Target, a GCN5-related N-acetyltransferase from Burkholderiaceae: MPEPQTITLRSATSHDAELVARLHTLSWQNAYSHILPAAYLSDEAPTEHASRWRRYFDRNEAEWGLVLIAESDGAPIGFVSAERPVDSALGVLLDCLHVLPAYHGSGIGKRMIEAVRAWTRNIGVDKVHLLVLEGNVRAIGFYEHNGWRLAGVETSVIGGAEVAVRTYVIEA

Starting binder, a 115-residue nanobody: EVQLVESGGGLVQAGESLRLSCAASGSIYFIRAWGWYRQPPGKQREGVAAIKRSGKTEYAESVKGRFAISKANAKNTVYLQMNSLRPEDTAVYYCKVLLWDDDYWGQGTQVTVSS

The two are predicted to dock like this:
């Protein structure tokens, strides 16, 4: 298990689209192997994540949300993304929070959440929400331990599979 | 790839009802908002109705009280119930979905209301 010497957070640029997509896919493959179809995770998700992050960074930079990359000694180990509100009732969407398994428990997840909360306050918004799949026990425990409150449960379809999705909310 | 398929359009008489559906397929685990837009003959596309993830709805003034937008998250589907249709509602109707950072549009479905 690598021990972090120094973990830094840096802003992503358009040159990071491929990196962010790979981190996103790796995290899903590790976390969702028992929740989402294996064929979807192996055959479709990589292409979908690559396309989505390419499109994201092709937007006008003024329209970007927040994307921060966590690095240990220059090596990427995770990232966080958040999107500006489209619904004032829910506030900022914390879209992705992904940390490589070797760095779970290092505190970097909490640091990234705090960065999102600070950014949310700076743009004048008072709430952050996120979505988590019902079977993601580790993430659910992490969010509830860190003060997130359950705001709803909905059914969604991902990769052709019907899954329950929890919405959690926290004050910025 | 996200794909949107509209259905439910057609030819109806004034005063009748139609229900439009728009099913999103592909890798969709989160939809932030849905919308219905329409393009009347010879006019620009205009907004008709929207529903946010929270359930909040918005309507164009010309359709308030006659149209109702709803969603079925388990099916990644949005609906537009159109009651008391009028000839001026004749248009191609498009659904739009907002995912995390981008809009996706359907191909459109024709609604024609005869007097």
């Amino acid at each position: 298990m690598p021990e972090p010497q120094t973990i830094t957070l840096r802003s992503a640029t358009s040159h990071d689209a491929e990196l962010v997509a790979r981190l996103h896919t790796l995290s899903w493959q590790n976390a969702y192997s028992h929740i989402l179809p294996a064929a979807y995770l192996s055959d479709e998700a990589p292409t979908e994540h690559a396309s989505r992050w390419r499109r994201y960074f092709d937007r006008n930079e003024a329209e970007w949300g927040l994307v921060l990359i966590a690095e240990s000694d220059g090596a990427p180990i995770g990232f966080v993304s958040a999107e500006r509100p489209v619904d004032s009732a829910l506030g900022v969407l914390l879209d992705c929070l992904h940390v490589l398994p070797a760095y779970h428990g290092s505190g970097i997840g909490k640091r990234m959440i705090e960065a999102v909360r600070a950014w949310t306050r700076n743009i004048g918004v008072d709430k952050v929400h996120l979505l988590v799949l019902e079977g993601n026990v580790r993430a659910i425990g992490f969010y509830e331990h860190n003060g997130w409150r359950l705001a709803g449960v909905e059914t969604s379809v991902i990769g052709g599979a019907e899954v329950a999705v929890r919405t959690y909310v926290i004050e910025a | 790839e996200v794909q949107l398929v509209e259905s439910g359009g057609g030819l109806v008489q004034a005063g009748e009802s139609l229900r439009l559906s728009c099913a999103a397929s592909g890798s969709i685990y989160f939809i932030r908002a849905w919308g219905w837009y329409r393009q009347p003959p010879g006019k620009q596309r205009e907004g008709v109705a929207a529903i946010k993830r929270s359930g909040k709805t918005e309507y164009a003034e010309s359709v308030k009280g006659r149209f109702a937008i709803s969603k079925a998250n388990a099916k990644n589907t949005v609906y537009l119930q159109m009651n008391s249709l009028r000839p001026e509602d004749t248009a191609v109707y498009y659904c739009k979905v907002l995912l995390w950072d981008d809009d996706y549009w359907g191909q459109g479905t024709q609604v024609t209301v005869s007097s």

The target site combined hydrophobic strand residues (Leu93, Leu131, Ile158, Val165) with nearby Glu154, a loop bearing Val86 and Asp87, and a mostly helical flank carrying Trp28, Glu48, Arg52, Arg55 and Arg59. Numbering is sequential along each chain and follows no antibody scheme. All structures and binding effects were computed, not measured, and may be mistaken.

## Variant 1: position 53

Changing binder arginine 53 to phenylalanine was predicted to be very unfavorable for binding. This CDR2 arginine had rested against target Leu131 and formed a salt bridge with Glu154. Losing the charge pair may have mattered here, but the variant had no reliable pose to inspect.

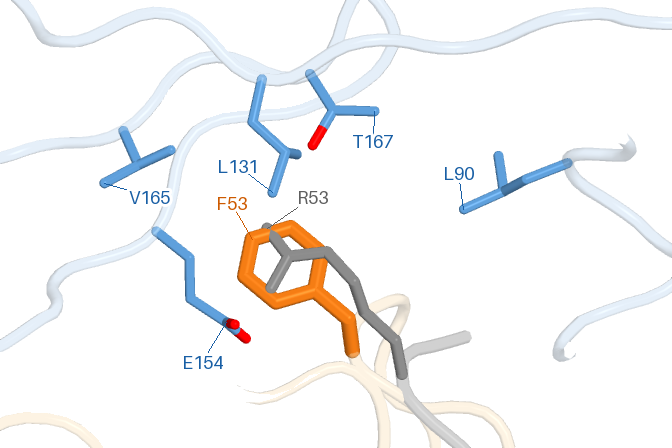
Arginine 53 to phenylalanine, with the old side chain gray, the new one orange, and target residues including Leu131 and Glu154 blue. Each close-up shows one of several predicted models, with close polar atoms joined by dashes; the text counts only contacts that most of the models share.

## Variant 2: positions 27, 32, 53 and 54

Serine 27 to threonine, arginine 32 to glutamate, arginine 53 to threonine and serine 54 to aspartate made, by the model's reckoning, a much weaker binder than the start. Its placement was uncertain. New acids near the target's Glu83 and Asp87 could have been repelled, though no edit could be blamed individually.

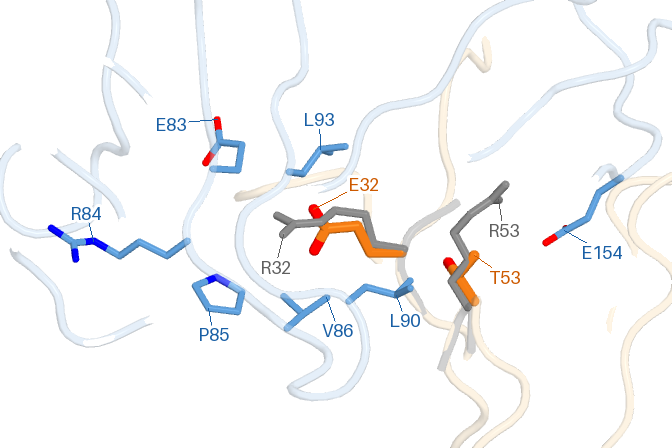
Arginine 32 to glutamate and arginine 53 to threonine, laid onto the earlier pose near target Glu83, Val86 and Glu154.

## Variant 3: positions 32, 54, 101 and 102

With arginine 32 to lysine, serine 54 to glycine, aspartate 101 to asparagine and aspartate 102 to arginine, predicted binding worsened sharply. Binder Asp101 and Asp102 in CDR3 had paired with target Arg59 and Arg55, respectively. Lost charge complementarity was a plausible cause, but no dependable complex emerged.

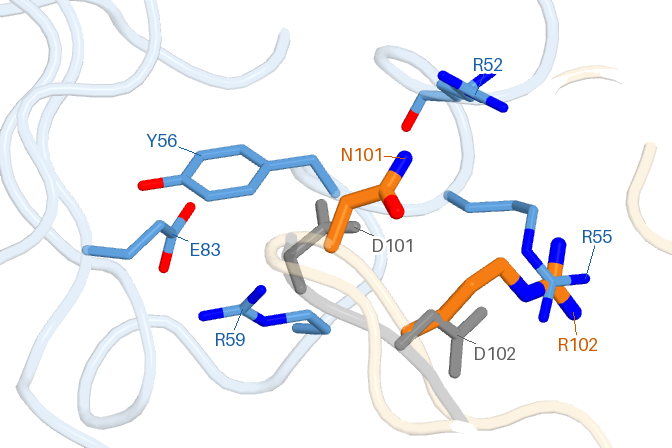
Aspartate 101 to asparagine and aspartate 102 to arginine, near target Arg55 and Arg59.

## Variant 4: position 52

Changing lysine 52 to tyrosine increased the binder's predicted affinity. The CDR2 lysine had hydrogen-bonded to the backbone of target Val86 and touched Asp87. Tyrosine lay against both, suggesting that a broad ring suited this loop, and binder Arg53 gained a hydrogen bond to target His129. This variant became the current lead.

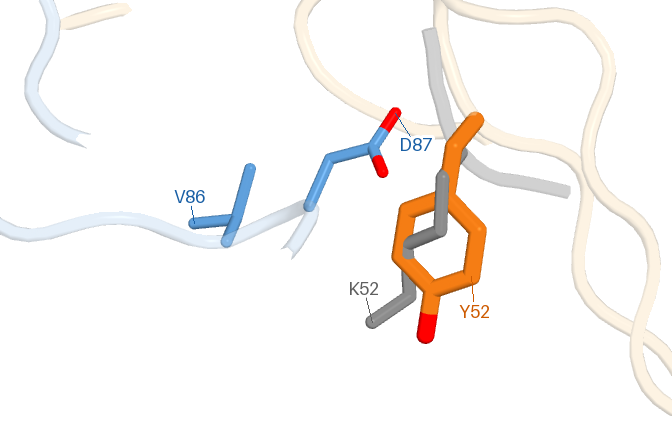
Lysine 52 to tyrosine, beside target Val86 and Asp87.

## Variant 5: positions 27 and 52

Serine 27 to arginine with tyrosine 52 to tryptophan strongly destabilized the modelled complex, leaving no trustworthy pose. Binder Ser27 had hydrogen-bonded to target Glu48, while Tyr52 had covered the target's Val86 loop. Either replacement may have been too bulky.

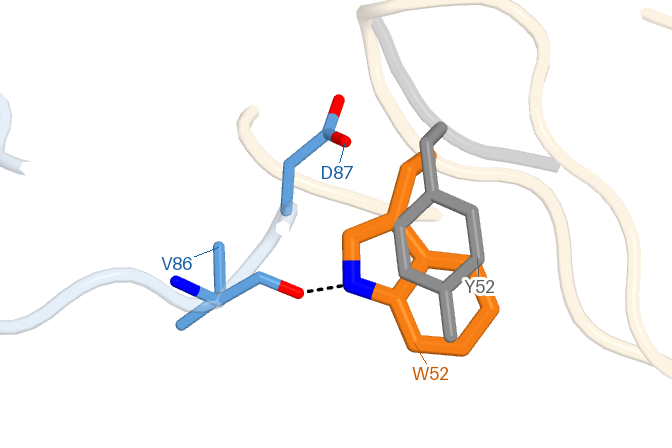
Tyrosine 52 to tryptophan, beside target Val86 and Asp87.

## Variant 6: position 104

Tyrosine 104 to valine was about neutral for predicted binding. The CDR3 tyrosine's hydrogen bond to target Arg55 disappeared, valine found no lasting partner, and contacts shifted elsewhere. That bond appeared dispensable, but the current lead kept Tyr104.

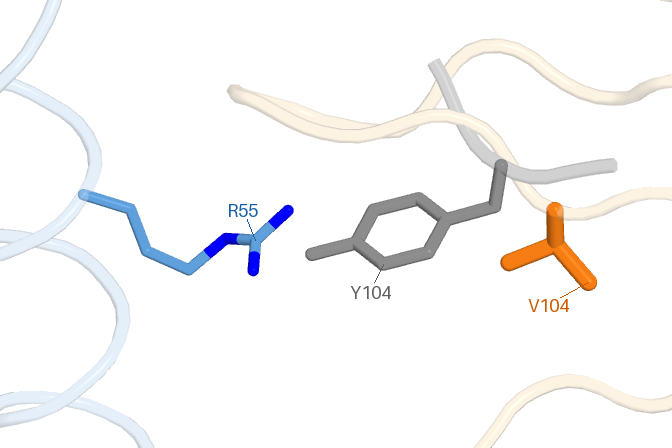
Tyrosine 104 to valine, near target Arg55.

## Variant 7: position 32

The arginine 32 to phenylalanine variant was computed to bind far more weakly than the current lead, and could not be placed reliably. The CDR1 arginine had packed against target Val86 and Leu93 while hydrogen-bonding to the backbone of Arg84. Phenylalanine offered hydrophobic surface but no side-chain donor, which may explain the loss.

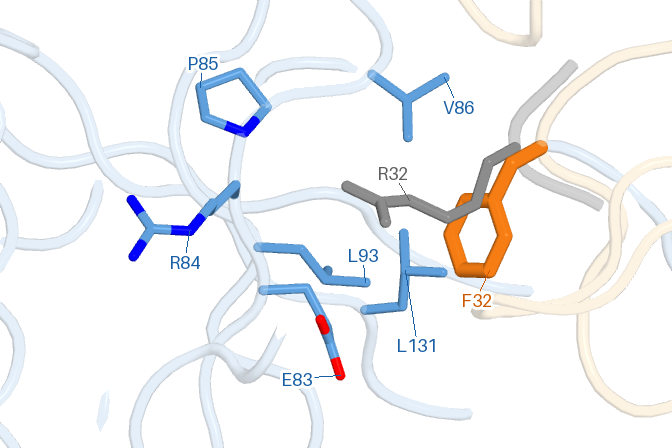
Arginine 32 to phenylalanine, among target Arg84, Val86 and Leu93.

## Variant 8: positions 29 and 56

With tyrosine 29 to glutamine and lysine 56 to arginine, predicted binding improved. Binder Gln29 kept the contact with target Trp28 and added hydrogen bonds to Tyr40 and Glu48. Binder Arg56 formed a salt bridge with target Asp87, which lysine had only grazed. Either gain could have been responsible, and both edits entered the current lead.

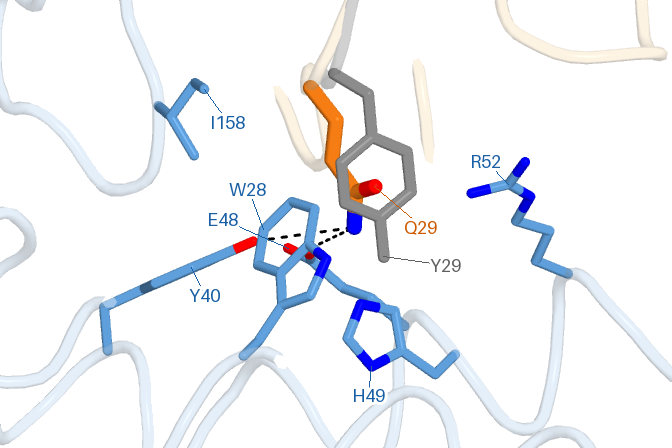
Tyrosine 29 to glutamine, near target Trp28, Tyr40 and Glu48.

## Variant 9: position 100

Changing tryptophan 100 to arginine left predicted affinity essentially unchanged. The CDR3 tryptophan had contacted target Arg52, Trp53, Tyr56 and Asp95. Arginine gave up the aromatic neighbors and sat close to the positive charge of target Arg52, but a salt bridge to Asp95 perhaps compensated. The edit was not kept.

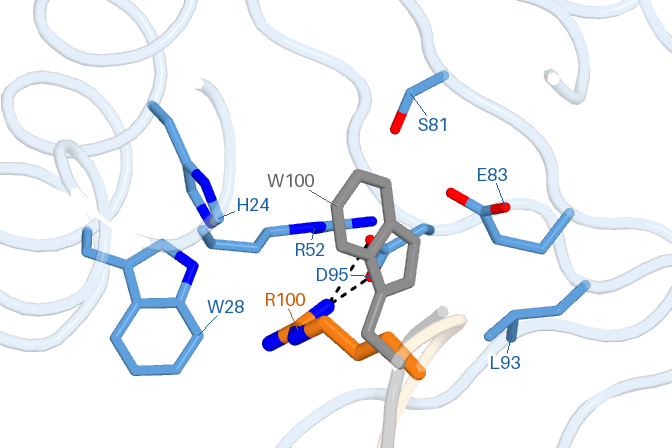
Tryptophan 100 to arginine, near target Arg52 and Asp95.

## Variant 10: position 53

Arginine 53 to phenylalanine, now made in the current lead, was strongly destabilizing in the prediction. The ring kept the contact with target Leu131 and added Glu154 and Val165, but the hydrogen bond to Ser156 was lost. In this background, extra packing apparently could not replace arginine's polar end.

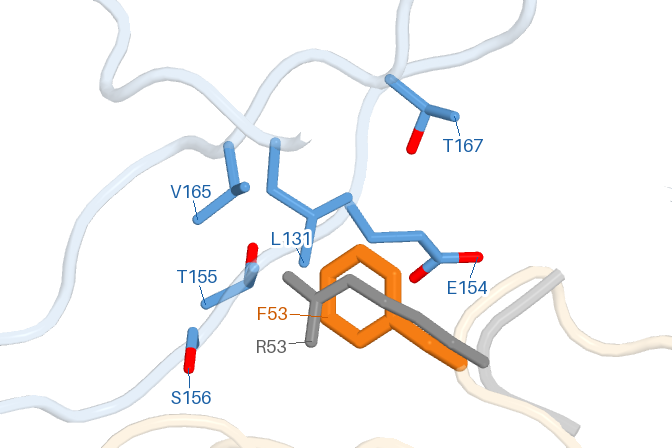
Arginine 53 to phenylalanine, among target Leu131, Glu154, Ser156 and Val165.

## Variant 11: positions 33, 52, 53 and 104

Alanine 33 to leucine, tyrosine 52 to tryptophan, arginine 53 to threonine and tyrosine 104 to isoleucine were together very unfavorable for modelled binding. The edits disturbed CDR2 residues that had engaged target Val86, Asp87, Leu131 and Ser156. Without a credible pose, the cause remained unresolved.

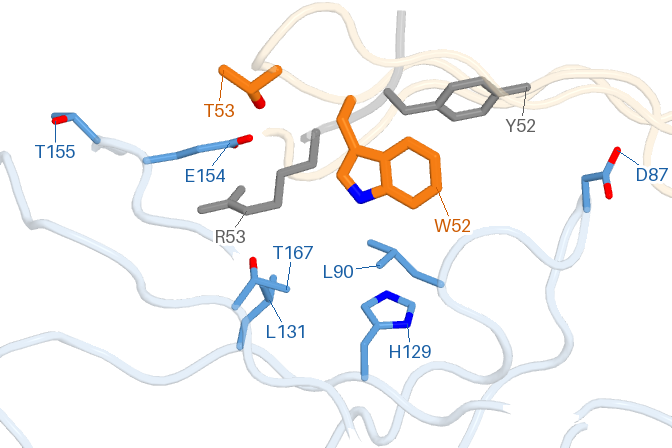
Arginine 53 to threonine and tyrosine 52 to tryptophan, near target Asp87, Leu131 and Glu154.

## Variant 12: positions 28, 30, 56 and 101

Isoleucine 28 to aspartate, phenylalanine 30 to tyrosine, arginine 56 to lysine and aspartate 101 to asparagine gave a weaker predicted binder. Binder position 28 stayed peripheral, Tyr30 lacked phenylalanine's contacts with target Trp28, Leu133 and Ile158, and binder Lys56 made no bridge to target Asp87. New hydrogen bonds from binder Asn101 to target Arg52 and Asp95 seemingly fell short of offsetting these losses.

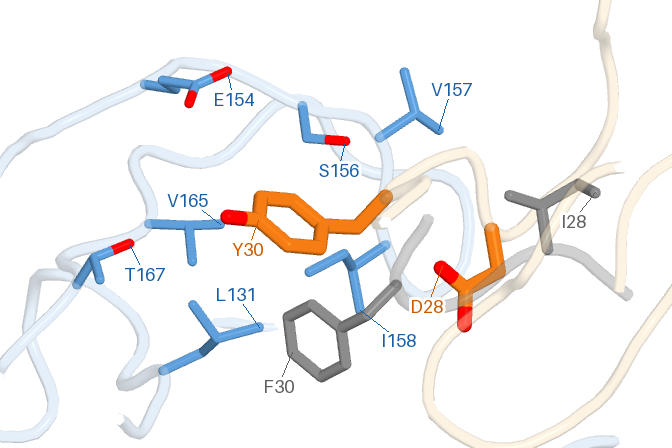
Phenylalanine 30 to tyrosine and isoleucine 28 to aspartate, near target Leu131, Ser156 and Ile158.

## Variant 13: position 98

With leucine 98 to isoleucine, computed binding improved. Both CDR3 side chains touched target Val86, and binder Ser54 lost its hydrogen bond to target Asp87, so the contacts did not explain the gain. Ile98 joined the current lead.

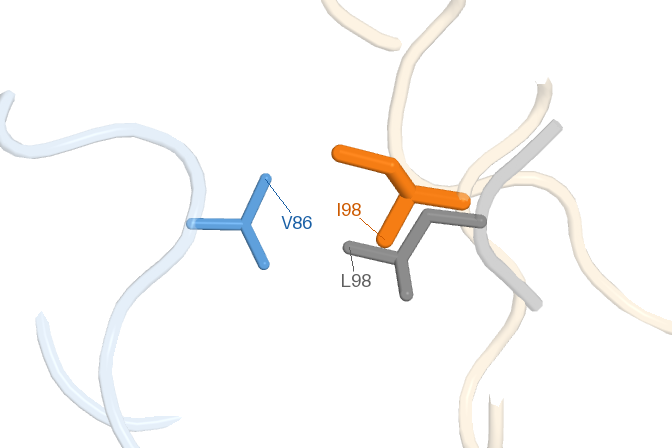
Leucine 98 to isoleucine, beside target Val86.

## Variant 14: positions 29 and 56

Reverting glutamine 29 to tyrosine and arginine 56 to lysine greatly decreased predicted affinity. Tyrosine lay against target Trp28, Arg52 and Ile158, but the hydrogen bonds to Tyr40 and Glu48 vanished, as did the binder's salt bridge to target Asp87. This mirrored variant 8 without separating the edits.

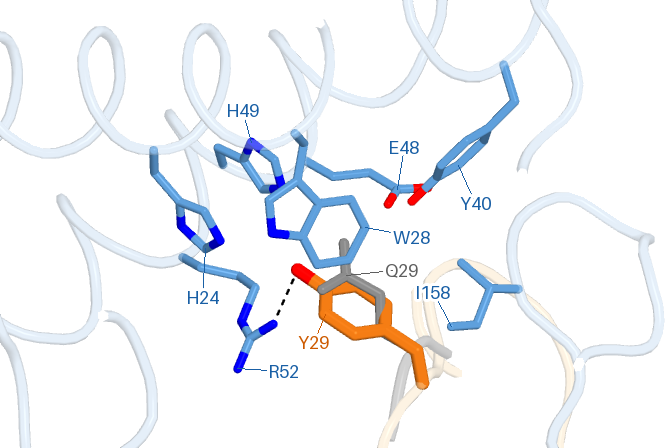
Glutamine 29 to tyrosine, among target Trp28, Tyr40, Glu48 and Ile158.

## Variant 15: position 52

Tyrosine 52 to valine was predicted to destabilize binding severely. Valine still touched target Asp87 but no longer reached Val86, suggesting that it was too short to cover the loop.

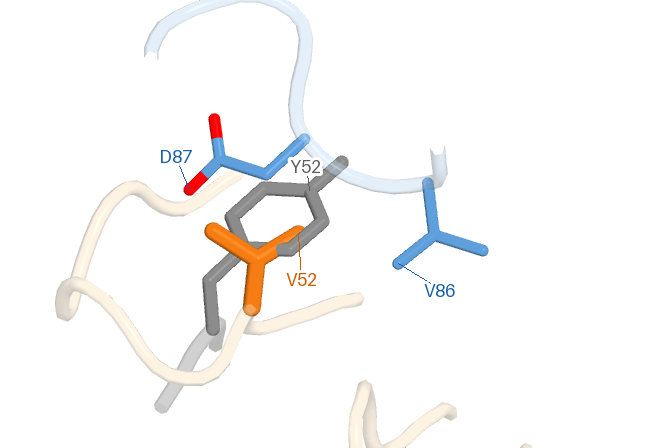
Tyrosine 52 to valine, beside target Val86 and Asp87.

## Variant 16: position 52

Tyrosine 52 to histidine was very unfavorable for predicted binding. Histidine touched target Val86 and Asp87 just as tyrosine had, so the contacts offered no explanation. Tyrosine's larger ring or its hydroxyl may have mattered.

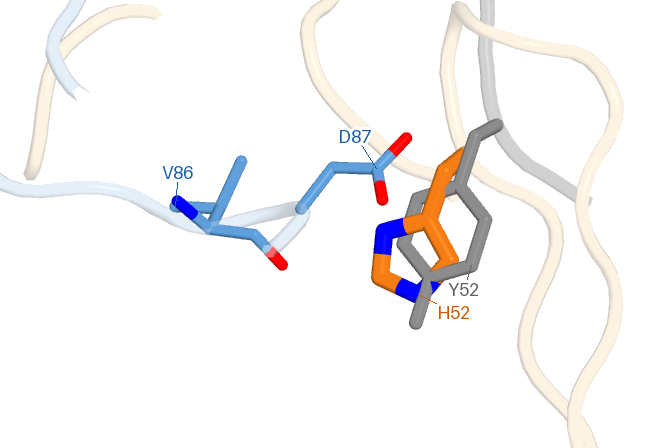
Tyrosine 52 to histidine, beside target Val86 and Asp87.

## Variant 17: positions 52, 56, 98 and 101

Tyrosine 52 to lysine, arginine 56 to lysine, isoleucine 98 to leucine and aspartate 101 to asparagine yielded a much weaker binder in the model. Binder Lys52 regained its bond to the backbone of target Val86, and Asn101 bonded to target Glu83, but the bridge to target Asp87 was lost. Undoing the individually favorable edits at 52 and 98 probably contributed.

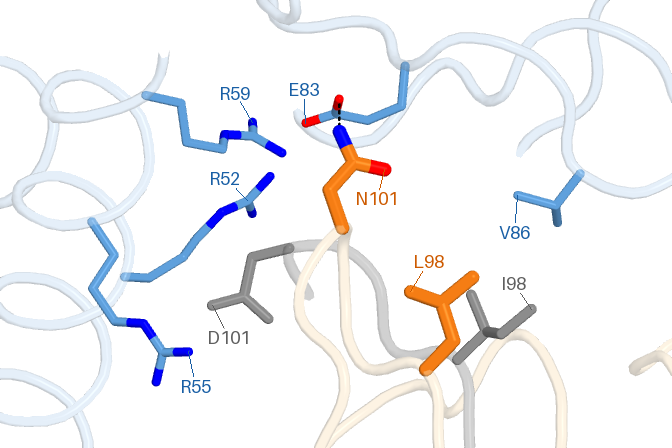
Aspartate 101 to asparagine and isoleucine 98 to leucine, near target Arg59, Glu83 and Val86.

## Variant 18: positions 29, 53, 100 and 102

With glutamine 29 to tyrosine, arginine 53 to phenylalanine, tryptophan 100 to arginine and aspartate 102 to glutamate, predicted binding improved, and all four edits were kept. Binder Asp102 had only brushed target Arg55, whereas the longer glutamate formed salt bridges with Arg55 and Arg59. Binder Asp101 also gained a bridge to target Arg52.

Binder Tyr29 gave up glutamine's hydrogen bonds and lay against target Trp28 and Ile158. Phe53 met target Leu131, Glu154 and Val165, and Arg100 met target Arg52, Leu93 and Asp95. Alone in earlier backgrounds, Phe53 had been very unfavorable and Arg100 neutral. Better charge pairing in CDR3 was therefore a plausible explanation, but Glu102 was never tested separately.

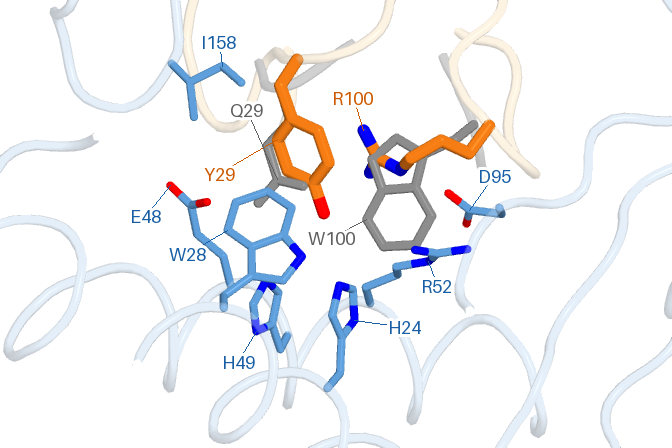
Glutamine 29 to tyrosine and tryptophan 100 to arginine, near target Trp28, Arg52, Asp95 and Ile158.

## The resulting design and the target's preferences

Variant 18 was the best design overall, with a confidently modelled interface and far better predicted binding than the start.

Its sequence: EVQLVESGGGLVQAGESLRLSCAASGSIYFIRAWGWYRQPPGKQREGVAAIYFSGRTEYAESVKGRFAISKANAKNTVYLQMNSLRPEDTAVYYCKVILRDEDYWGQGTQVTVSS

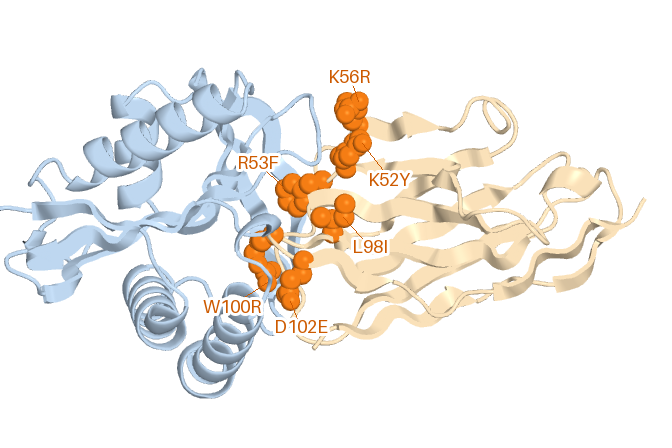
The whole final complex, with the target pale blue, the binder pale orange and side chains that differ from the start as orange spheres.

At the target's Val86 and Asp87 loop, the predictions favored binder Arg32 for backbone hydrogen bonding and packing, Tyr52 across the loop, and Ile98 against Val86. Single edits supported each of these. Binder Arg56, bridging to target Asp87, also appeared preferred: every return to lysine fared worse, although always alongside other edits.

On the target's hydrophobic strands, the favored design used binder Phe30 and Phe53, with framework Lys71 and Asn73 as polar partners for target Glu154. Binder position 53 depended on context, since arginine did much better whenever phenylalanine was tried alone. Facing the target's Arg52, Arg55 and Arg59, the predictions favored acids at binder positions 101 and 102. There was more freedom elsewhere in the binder, with tyrosine or glutamine at 29, tryptophan or arginine at 100, and tyrosine or valine at 104.

The predictions argued against phenylalanine at binder position 32 and valine or histidine at 52. On the weaker evidence of combined edits, they also discouraged tryptophan at 52, threonine at 53 and removing negative charge from positions 101 and 102.